# Shaping a nanobody against ribosome-binding factor A

A single tryptophan, the only one in the sequence of bacterial ribosome-binding factor A, sits on a helix at the site studied here. The site also takes in neighbouring strands, a glutamate-rich loop and a helix near the C-terminus.

Target sequence: MDNKNRPFKRKDRVSELIWHELGTLILREVEFENAIVTITKVELSDKLDFVKIFVSILPESQEEEALRVLNTRRPYLQSMLLRKINIRPMPTLDFRIDRGTLNAAGVERALLEK

Starting nanobody: EVQLVESGGGLVQPGGSLRLSCVGSGRSISGYWFGWYRQAPGQEPEFLARIRSSGKIKYADSVKGRFTISRDLAKSTVYLQMDYLKPEDTAVYYCNAQDSAALPAAWGQGTQVTVSS

A model of the two together, with the target as the first chain:
């Protein structure tokens, strides 16, 4: 069903911008020990004040460390993202582990099940 | 999207060496992070080595000093030189590549390495 509400459509555009720009920033600016990190979902709040960033991490044993690194770098990532997107106010980043999604982690899950 | 094809696996005796190749196609491999992983049956994938787009390299402690990652951008190829191989190195070896965390890593099909007398 097509949504004609303008604020709803802007929310989708902002989510896509965050997804794209944050994906580039994470890979280039964050050093993970021995993990591959992939954004699998971006959920912007209705009020545009928070954005949940779901990540898949391979191998699973590196999930806690990778999340710790992301949270340590969050203020820096927030600042850099604001410069690139220039959305006021910039939604606060909230990193979450994503397990069991079929999207970005599907191939990696298949490797684990072998 | 970059496509990856691994080669160079095979059967080798303990103490031997192999060089794995991971050839990228479809897109320029500059700007990509490349990694090597291995998986033995019933185990989670084990990280071995990574080379960032900057050229910065990292190794897992289990293979440091025995394995060497390198790349040749002109040939769109990433290598894993494996020396002093042991039976516990027996696994399927995979390369992967990523240029943004917004996209899933590309993976090769894997190449079998068997270290046995």
């Amino acid at each position: 069903m097509d949504n004609k509400n303008r604020p709803f459509k802007r929310k989708d555009r902002v989510s896509e911008l965050i997804w794209h720009e944050l994906g580039t920033l994470i890979l280039r600016e964050v050093e993970f020990e021995n993990a591959i990190v992939t954004i699998t979902k971006v959920e912007l709040s209705d009020k545009l004040d928070f954005v949940k960033i779901f990540v898949s991490i391979l191998p699973e044993s590196q999930e806690e460390e990778a999340l710790r690194v992301l949270n340590t770098r969050r203020p820096y990532l927030q600042s850099m993202l604001l410069r690139k997107i220039n959305i006021r106010p910039m939604p606060t980043l909230d990193f979450r582990i994503d397990r069991g999604t079929l999207n970005a982690a599907g191939v990696e899950r298949a490797l684990l099940e072998k | 999207e970059v496509q990856l094809v691994e080669s160079g696996g095979g059967l080798v005796q303990p103490g031997g060496s192999l060089r794995l190749s991971c050839v990228g196609s479809g897109r320029s491999i500059s700007g990509y992070w490349f990694g090597w992983y291995r998986q033995a049956p019933g185990q989670e994938p084990e990280f071995l080595a990574r080379i960032r787009s900057s050229g910065k390299i990292k190794y897992a402690d289990s293979v440091k000093g025995r394995f060497t990652i390198s790349r040749d951008l002109a040939k769109s190829t990433v290598y894993l030189q494996m020396d002093y191989l042991k039976p516990e190195d027996t696994a399927v070896y995979y390369c992967n590549a990523q240029d943004s965390a917004a996209l899933p890593a590309a993976w090769g099909q894997g190449t079998q390495v068997t270290v046995s007398s």

All structures and outcomes here come from a structural model, so they are plausible predictions that no experiment has checked. Numbering is sequential along each chain and follows no antibody scheme. Substitutions are always in the nanobody, whose binding loops are CDR1, CDR2 and CDR3. Each variant is built on and compared with the current lead, initially the starting sequence.

## 1. What do Trp33Gln and Lys58Arg do?

Trp33 in CDR1 rests on the target's Leu27, and Lys58 in CDR2 forms a salt bridge with its Glu33. The variant is a better predicted binder and becomes the current lead.

Gln33 only grazes Leu27, but Arg58 pairs with both Glu31 and Glu33 of the target and hydrogen-bonds to the Glu33 backbone. Arginine's broad charged tip may suit this acidic loop, though either substitution could be responsible.

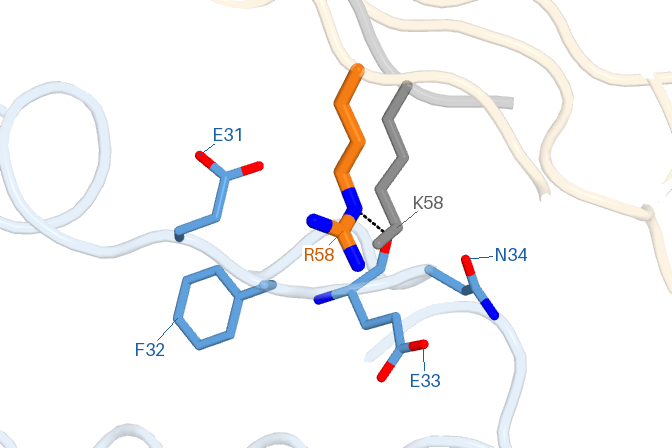
Lys58Arg beside target residues Glu31 to Asn34, with the old side chain gray, the new one orange and the target blue. Each close-up shows one of several predicted models, with close polar atoms joined by dashes; the text counts only contacts that most of the models share.

## 2. How do Gly31Ser and Arg52Leu fare?

Gly31 in CDR1 has no lasting contact. Arg52 in CDR2 bonds to the target backbone at Leu27 and Arg28 and pairs with Glu31. Predicted binding is essentially unchanged, and the current lead stays.

Neither new residue holds on to the target. The nanobody's Lys56 picks up a salt bridge to Glu31, which may compensate.

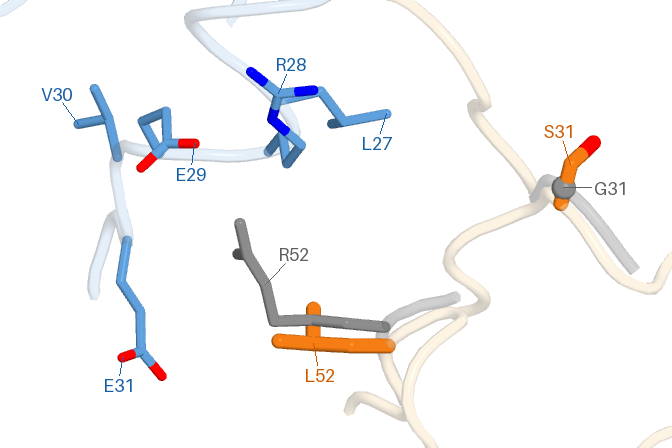
Arg52Leu and Gly31Ser, with target residues Leu27 to Glu31.

## 3. What follows from Gln33Arg and Ala101Val?

Gln33 skims the target's Leu27. Ala101 in CDR3 lies against the target's Gly23 and Ile26, making backbone-to-backbone hydrogen bonds with Gly23 and Ile39. The model finds this variant about as likely to bind, so it is not kept.

Arg33 leans on Leu27. Val101 preserves the backbone bonds and also reaches Leu27, Val37 and Ile39, suggesting that this greasy pocket between helix and strand has room for a small branched side chain.

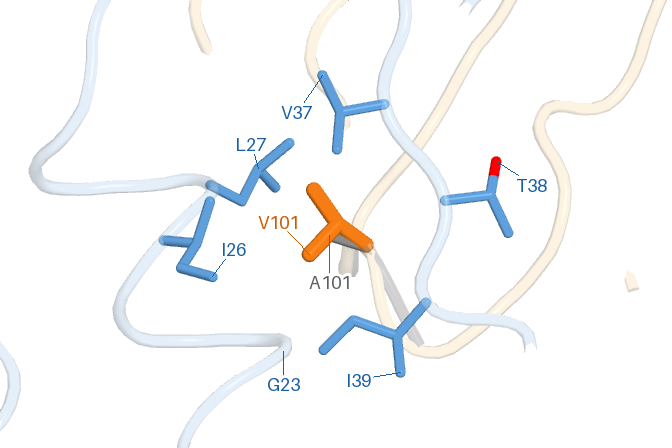
Ala101Val among target residues Gly23, Ile26, Leu27, Val37 and Ile39.

## 4. What about Lys56Ile, Asn96Glu, Leu103Met and Pro104Glu?

All four original residues touch the target lightly: Lys56 in CDR2 at Glu31 and, in CDR3, Asn96 at Ile36 and Leu103 and Pro104 at Thr38. Predicted binding is sharply reduced, and the variant is dropped.

Ile56 loses contact, Glu96 presses on Ile36, Met103 meets the target's Trp19, and Glu104 stays near Thr38. The nanobody's Ala101 loses its hold on Gly23 and Ile26. New charges and a lost proline may unsettle CDR3, but no single cause is isolated.

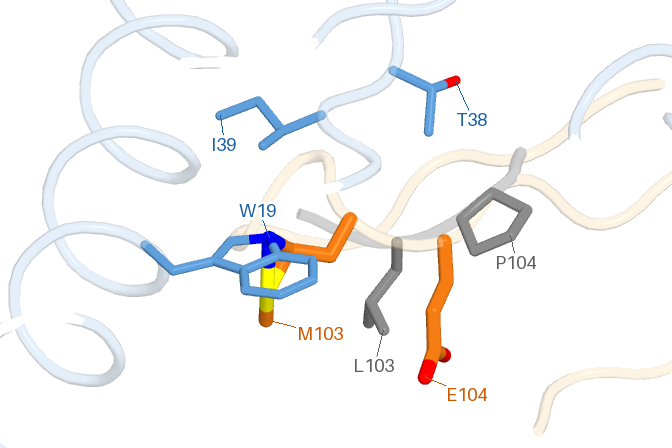
Leu103Met and Pro104Glu, with target residues Trp19, Thr38 and Ile39.

## 5. What happens with Leu103Tyr and Ala105Pro?

In CDR3, Leu103 brushes the target's Thr38 and Ala105 its Ile36. This variant is expected to be a stronger binder and takes over as the current lead.

Tyr103 packs against and hydrogen-bonds to the target's His20, while Pro105 settles on Ile36. The nanobody's Gln98 and Pro104 also engage Thr38. Proline may stiffen the loop in a shape that fits the strand, although the two substitutions are not separated.

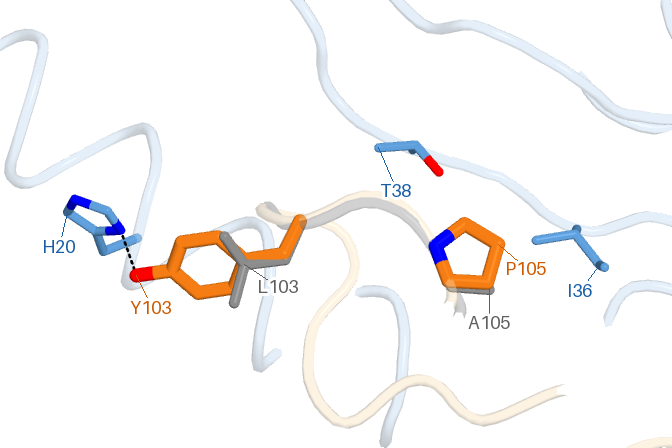
Leu103Tyr and Ala105Pro, with target residues His20, Ile36 and Thr38.

## 6. Where do Arg58Ile and Pro105Arg lead?

Arg58 lies along the target's Glu33 and bonds to its backbone, and Pro105 covers its Ile36. The result is a much poorer predicted binder, which is set aside.

Ile58, whose side chain cannot hydrogen-bond, merely grazes the target's Glu31. Arg105 still meets Ile36 and makes a backbone bond to Glu108, but the nanobody's Gln98 lets go of the target's Val37. The loss could arise in either loop.

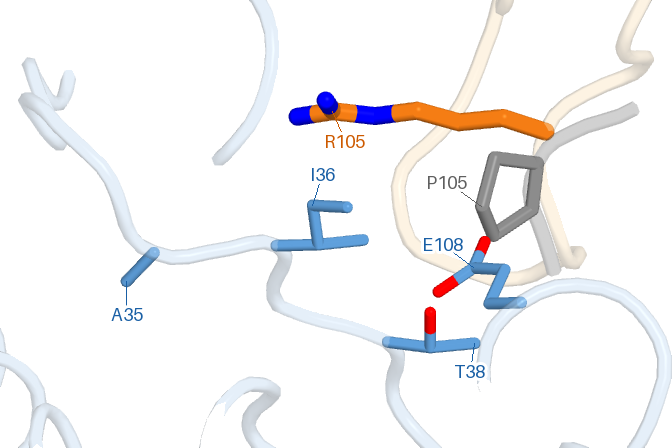
Pro105Arg, with target residues Ala35, Ile36, Thr38 and Glu108.

## 7. How does the model treat Lys56Arg, Arg58Tyr, Ala101Glu and Pro105Leu?

Lys56 and Arg58 hold the target's Glu31 and Glu33, Ala101 sits in its pocket, and Pro105 rests on its Ile36. By the model, this variant is far less likely to bind, so the current lead stands.

No reliable bound arrangement emerges, leaving no contacts to read. Burying glutamate in a nonpolar pocket is one plausible cost.

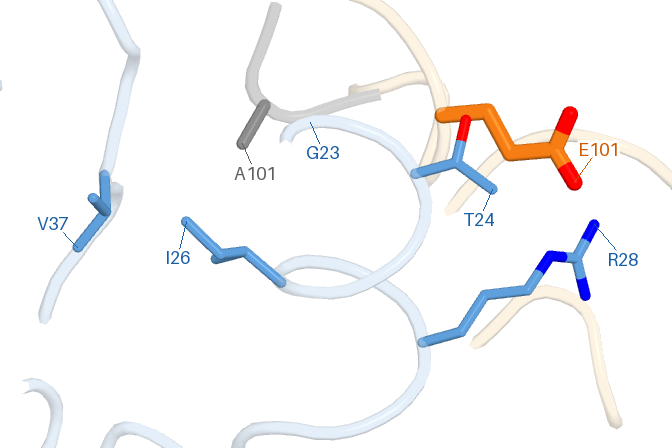
Ala101Glu overlaid on the earlier design's pose, with target residues Gly23, Thr24, Ile26, Arg28 and Val37.

## 8. What comes of Arg52Asp and Ala102His?

Arg52 bonds to the target's Leu27, Arg28 and Glu31. Ala102 in CDR3 lies on the target's Trp19 and hydrogen-bonds to it through its own backbone. Predicted binding falls steeply, and neither substitution is kept.

Asp52 makes no lasting contact. His102 still packs and bonds with Trp19, but the nanobody's Tyr103 leaves the target's His20. Since leucine is tolerated at 52, repulsion from the acidic loop or crowding at 102 seems likelier than the loss of arginine alone.

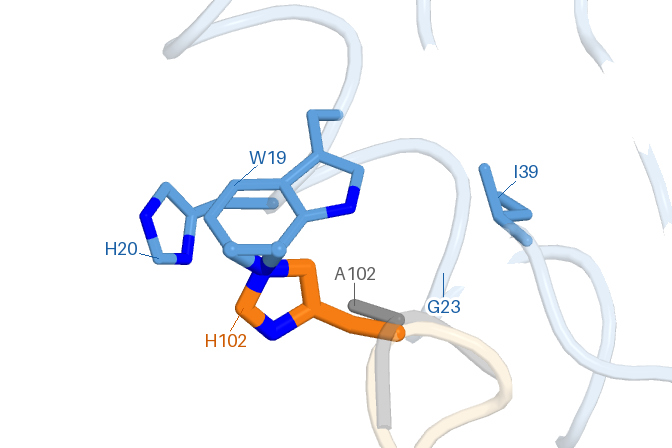
Ala102His, with target residues Trp19, His20, Gly23 and Ile39.

## 9. What is the effect of Arg52Ala and Ser53Pro?

Arg52 has the same target partners as before, while Ser53, its CDR2 neighbour, has none. Predicted binding holds level, and the current lead remains.

Neither Ala52 nor Pro53 keeps steady contact with the target. Arginine's bonds here appear dispensable when its replacement is neutral.

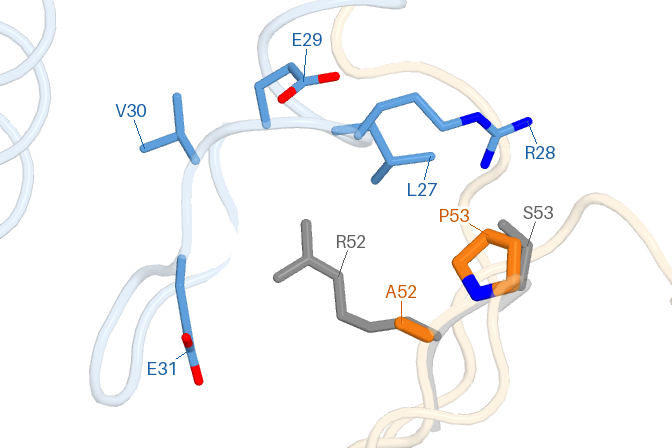
Arg52Ala and Ser53Pro, with target residues Leu27 to Glu31.

## 10. How do Gln33Asp, Arg58Gly, Ala101Gln and Pro105Ser perform?

On the target, Gln33 touches Leu27, Arg58 holds Glu33, Ala101 lies against Gly23 and Ile26, and Pro105 covers Ile36. The variant is expected to be a far weaker binder and is discarded.

The model cannot place it with confidence. Disturbing CDR1, CDR2 and CDR3 contacts at once may leave too little to fix its position.

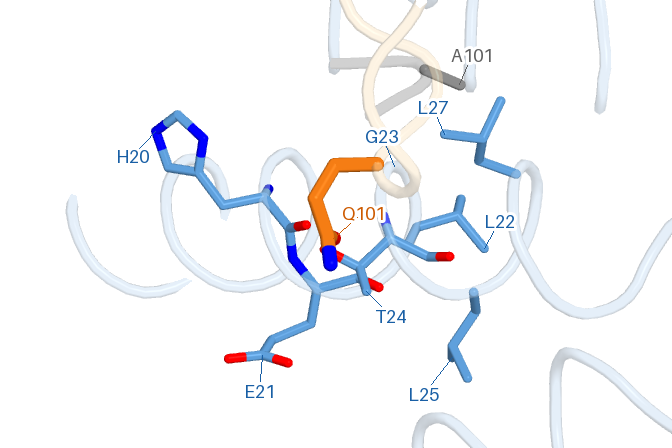
Ala101Gln overlaid on the earlier design's pose, with target residues His20 to Leu25 and Leu27.

## 11. What do Asp99Phe and Ala101Trp bring?

Asp99 in CDR3 just reaches the target's Leu27, and Ala101 occupies the adjacent pocket. Predicted binding is greatly reduced, so the current lead stays.

Phe99 remains peripheral. Trp101 keeps the backbone bonds and extends as far as the target's Phe32 and Leu70. However, the nanobody's Gln98 and Ala102 lose their hydrogen bonds to Thr38 and Trp19, so the large ring may fit only by displacing its own loop.

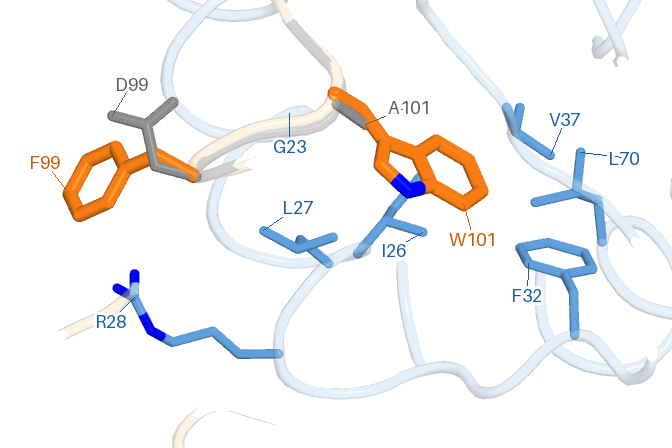
Ala101Trp and Asp99Phe, with target residues including Gly23, Ile26, Leu27, Phe32 and Leu70.

## 12. What changes with Asp99Trp and Tyr103Asn?

Asp99 skims the target's Leu27, and Tyr103 packs and bonds with its His20. The variant is a comparable predicted binder and is not carried forward.

Trp99 grazes the target's Leu27 and Arg28, and Asn103 brushes Thr38. The His20 contact therefore looks optional. Tolerance of bulk at 99 also points toward Trp101 as the trouble in variant 11.

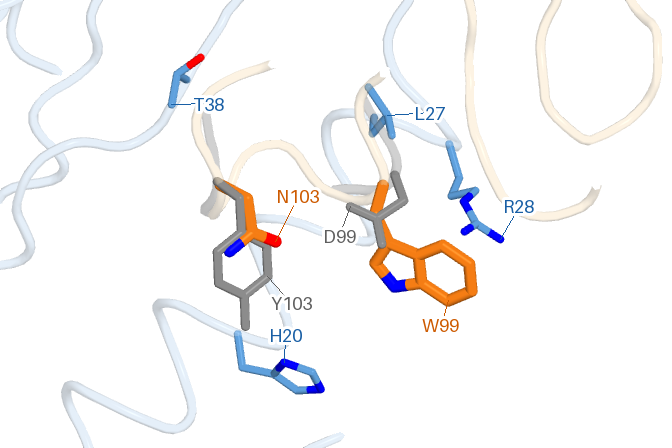
Tyr103Asn and Asp99Trp, with target residues His20, Leu27, Arg28 and Thr38.

## 13. What results from Ser30Asn, Phe34Leu, Ser53Trp and Asp99Ile?

Ser30 and Phe34 in CDR1 and Ser53 in CDR2 have no steady target partners, and Asp99 is at the edge of the target's Leu27. Predicted binding is improved, making this the current lead.

Trp53 now lies against the target's Arg28, a pairing that suits an aromatic ring. Asn30 and Leu34 stay out of contact, and Ile99 remains marginal. The framework's Tyr37 gains a bond to the target's Asn34 backbone. Trp53 offers the most visible explanation, but is not tested alone.

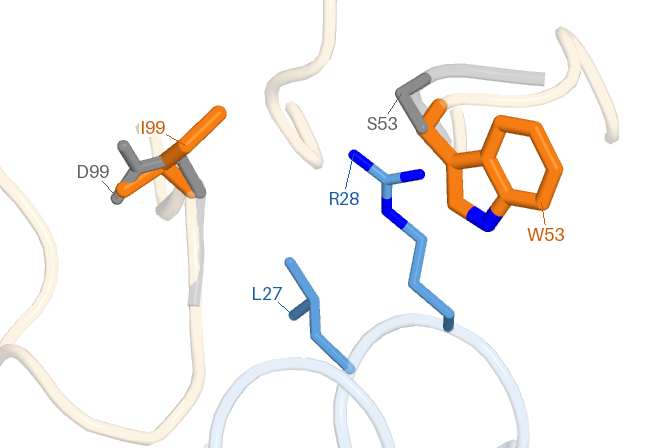
Ser53Trp and Asp99Ile, with target residues Leu27 and Arg28.

## 14. How do Arg52Leu and Tyr103His compare?

Arg52 now bonds to the target backbone at Arg28 and Val30 and rests on Glu31. Tyr103 only brushes the target's His20 and Thr38. The model rates binding about equally likely, and the current lead is retained.

Leu52 still packs on Glu31, and His103 grazes Thr38. The nanobody's Trp53 bonds to the Arg28 backbone and its Arg58 pairs with Glu31, perhaps offsetting the lost bonds.

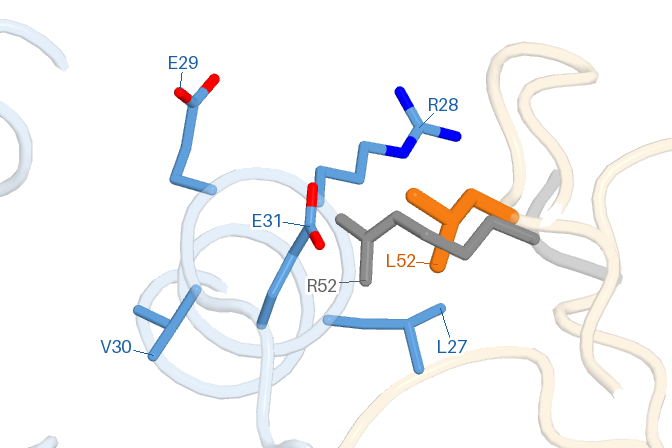
Arg52Leu, with target residues Leu27 to Glu31.

## 15. What do Gly31Ser and Gln98Glu do together?

Gly31 lightly touches the target's Arg28. Gln98 in CDR3 packs on the target's Leu27 and hydrogen-bonds to Thr38 and the Val37 backbone. Expected binding strength is much the same, so neither substitution is adopted.

Ser31 bonds to Arg28 through its backbone. Glu98 gives up the strand hydrogen bonds but packs on Leu27 and Ile36. The contacts do not clearly explain why this costs so little.

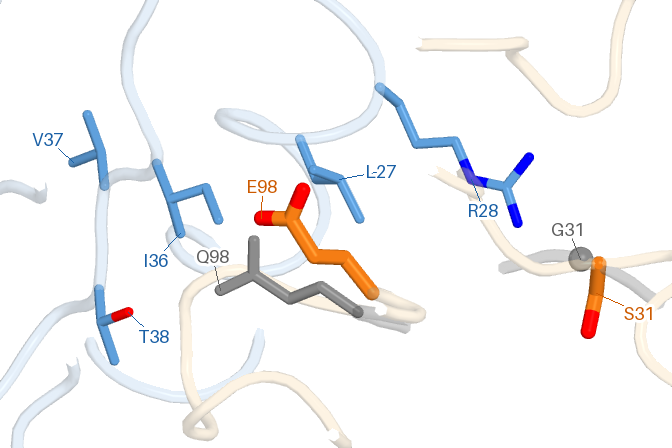
Gln98Glu and Gly31Ser, with target residues Leu27, Arg28 and Ile36 to Thr38.

## 16. What happens with Ser100Tyr and Ala101Gln?

Ser100 in CDR3 hydrogen-bonds to the target backbone at Gly23 and Thr24, beside Ala101 in its pocket. This is a far poorer predicted binder and is not kept.

Tyr100 trades those bonds for packing on the target's His20 and Thr24. Gln101 reaches the Leu27 backbone and keeps the Ile39 bond, but loses the one to Gly23. Both side chains may be too large to let the loop lie close to the helix.

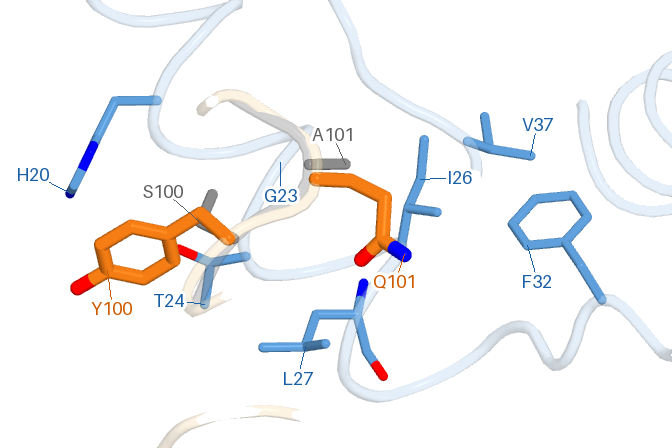
Ala101Gln and Ser100Tyr, with target residues including His20, Gly23, Thr24, Ile26 and Leu27.

## What the predictions favor

The best design is variant 13, a far better predicted binder than the start, with a confidently modelled interface. It carries Ser30Asn, Trp33Gln, Phe34Leu, Ser53Trp, Lys58Arg, Asp99Ile, Leu103Tyr and Ala105Pro.

Final nanobody: EVQLVESGGGLVQPGGSLRLSCVGSGRSINGYQLGWYRQAPGQEPEFLARIRWSGKIRYADSVKGRFTISRDLAKSTVYLQMDYLKPEDTAVYYCNAQISAAYPPAWGQGTQVTVSS

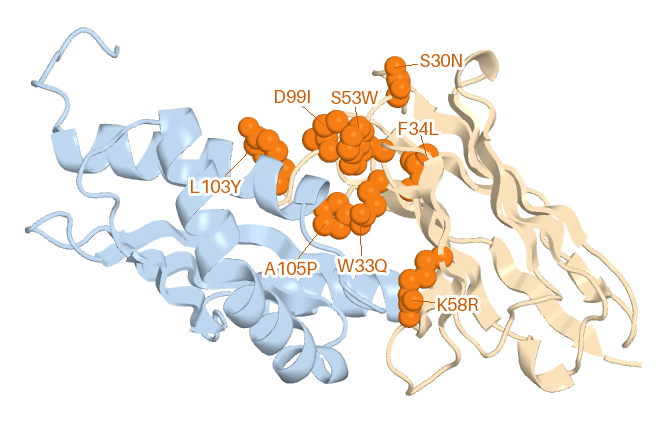
The final complex, with the target pale blue, the nanobody pale orange and the side chains that differ from the start as orange spheres.

The predictions favor a compact CDR3 tip. Ser100, Ala101 and Ala102 lie close to the target's Trp19, Gly23 and Ile26, with backbone bonds spanning helix and strand. Valine also fits at 101. Framework residues Tyr37, Pro45, Tyr94 and Trp107, none of them varied, cover the target's Ile36, Leu58, Leu111 and Leu112.

The target's acidic loop appears to suit the nanobody's positive Arg50, Lys56 and Arg58, while its Arg28 accepts an aromatic ring at 53 and its Ile36 a proline at 105. Arg58 and Pro105 are only ever replaced together, each time with a large predicted loss, so keeping both is the safer choice.

Nanobody positions 52, 99 and 103 allow several side chains. The model argues against glutamate, glutamine or tryptophan at 101, bulk at 100 or 102, and acid at 52, though each appears only alongside other substitutions.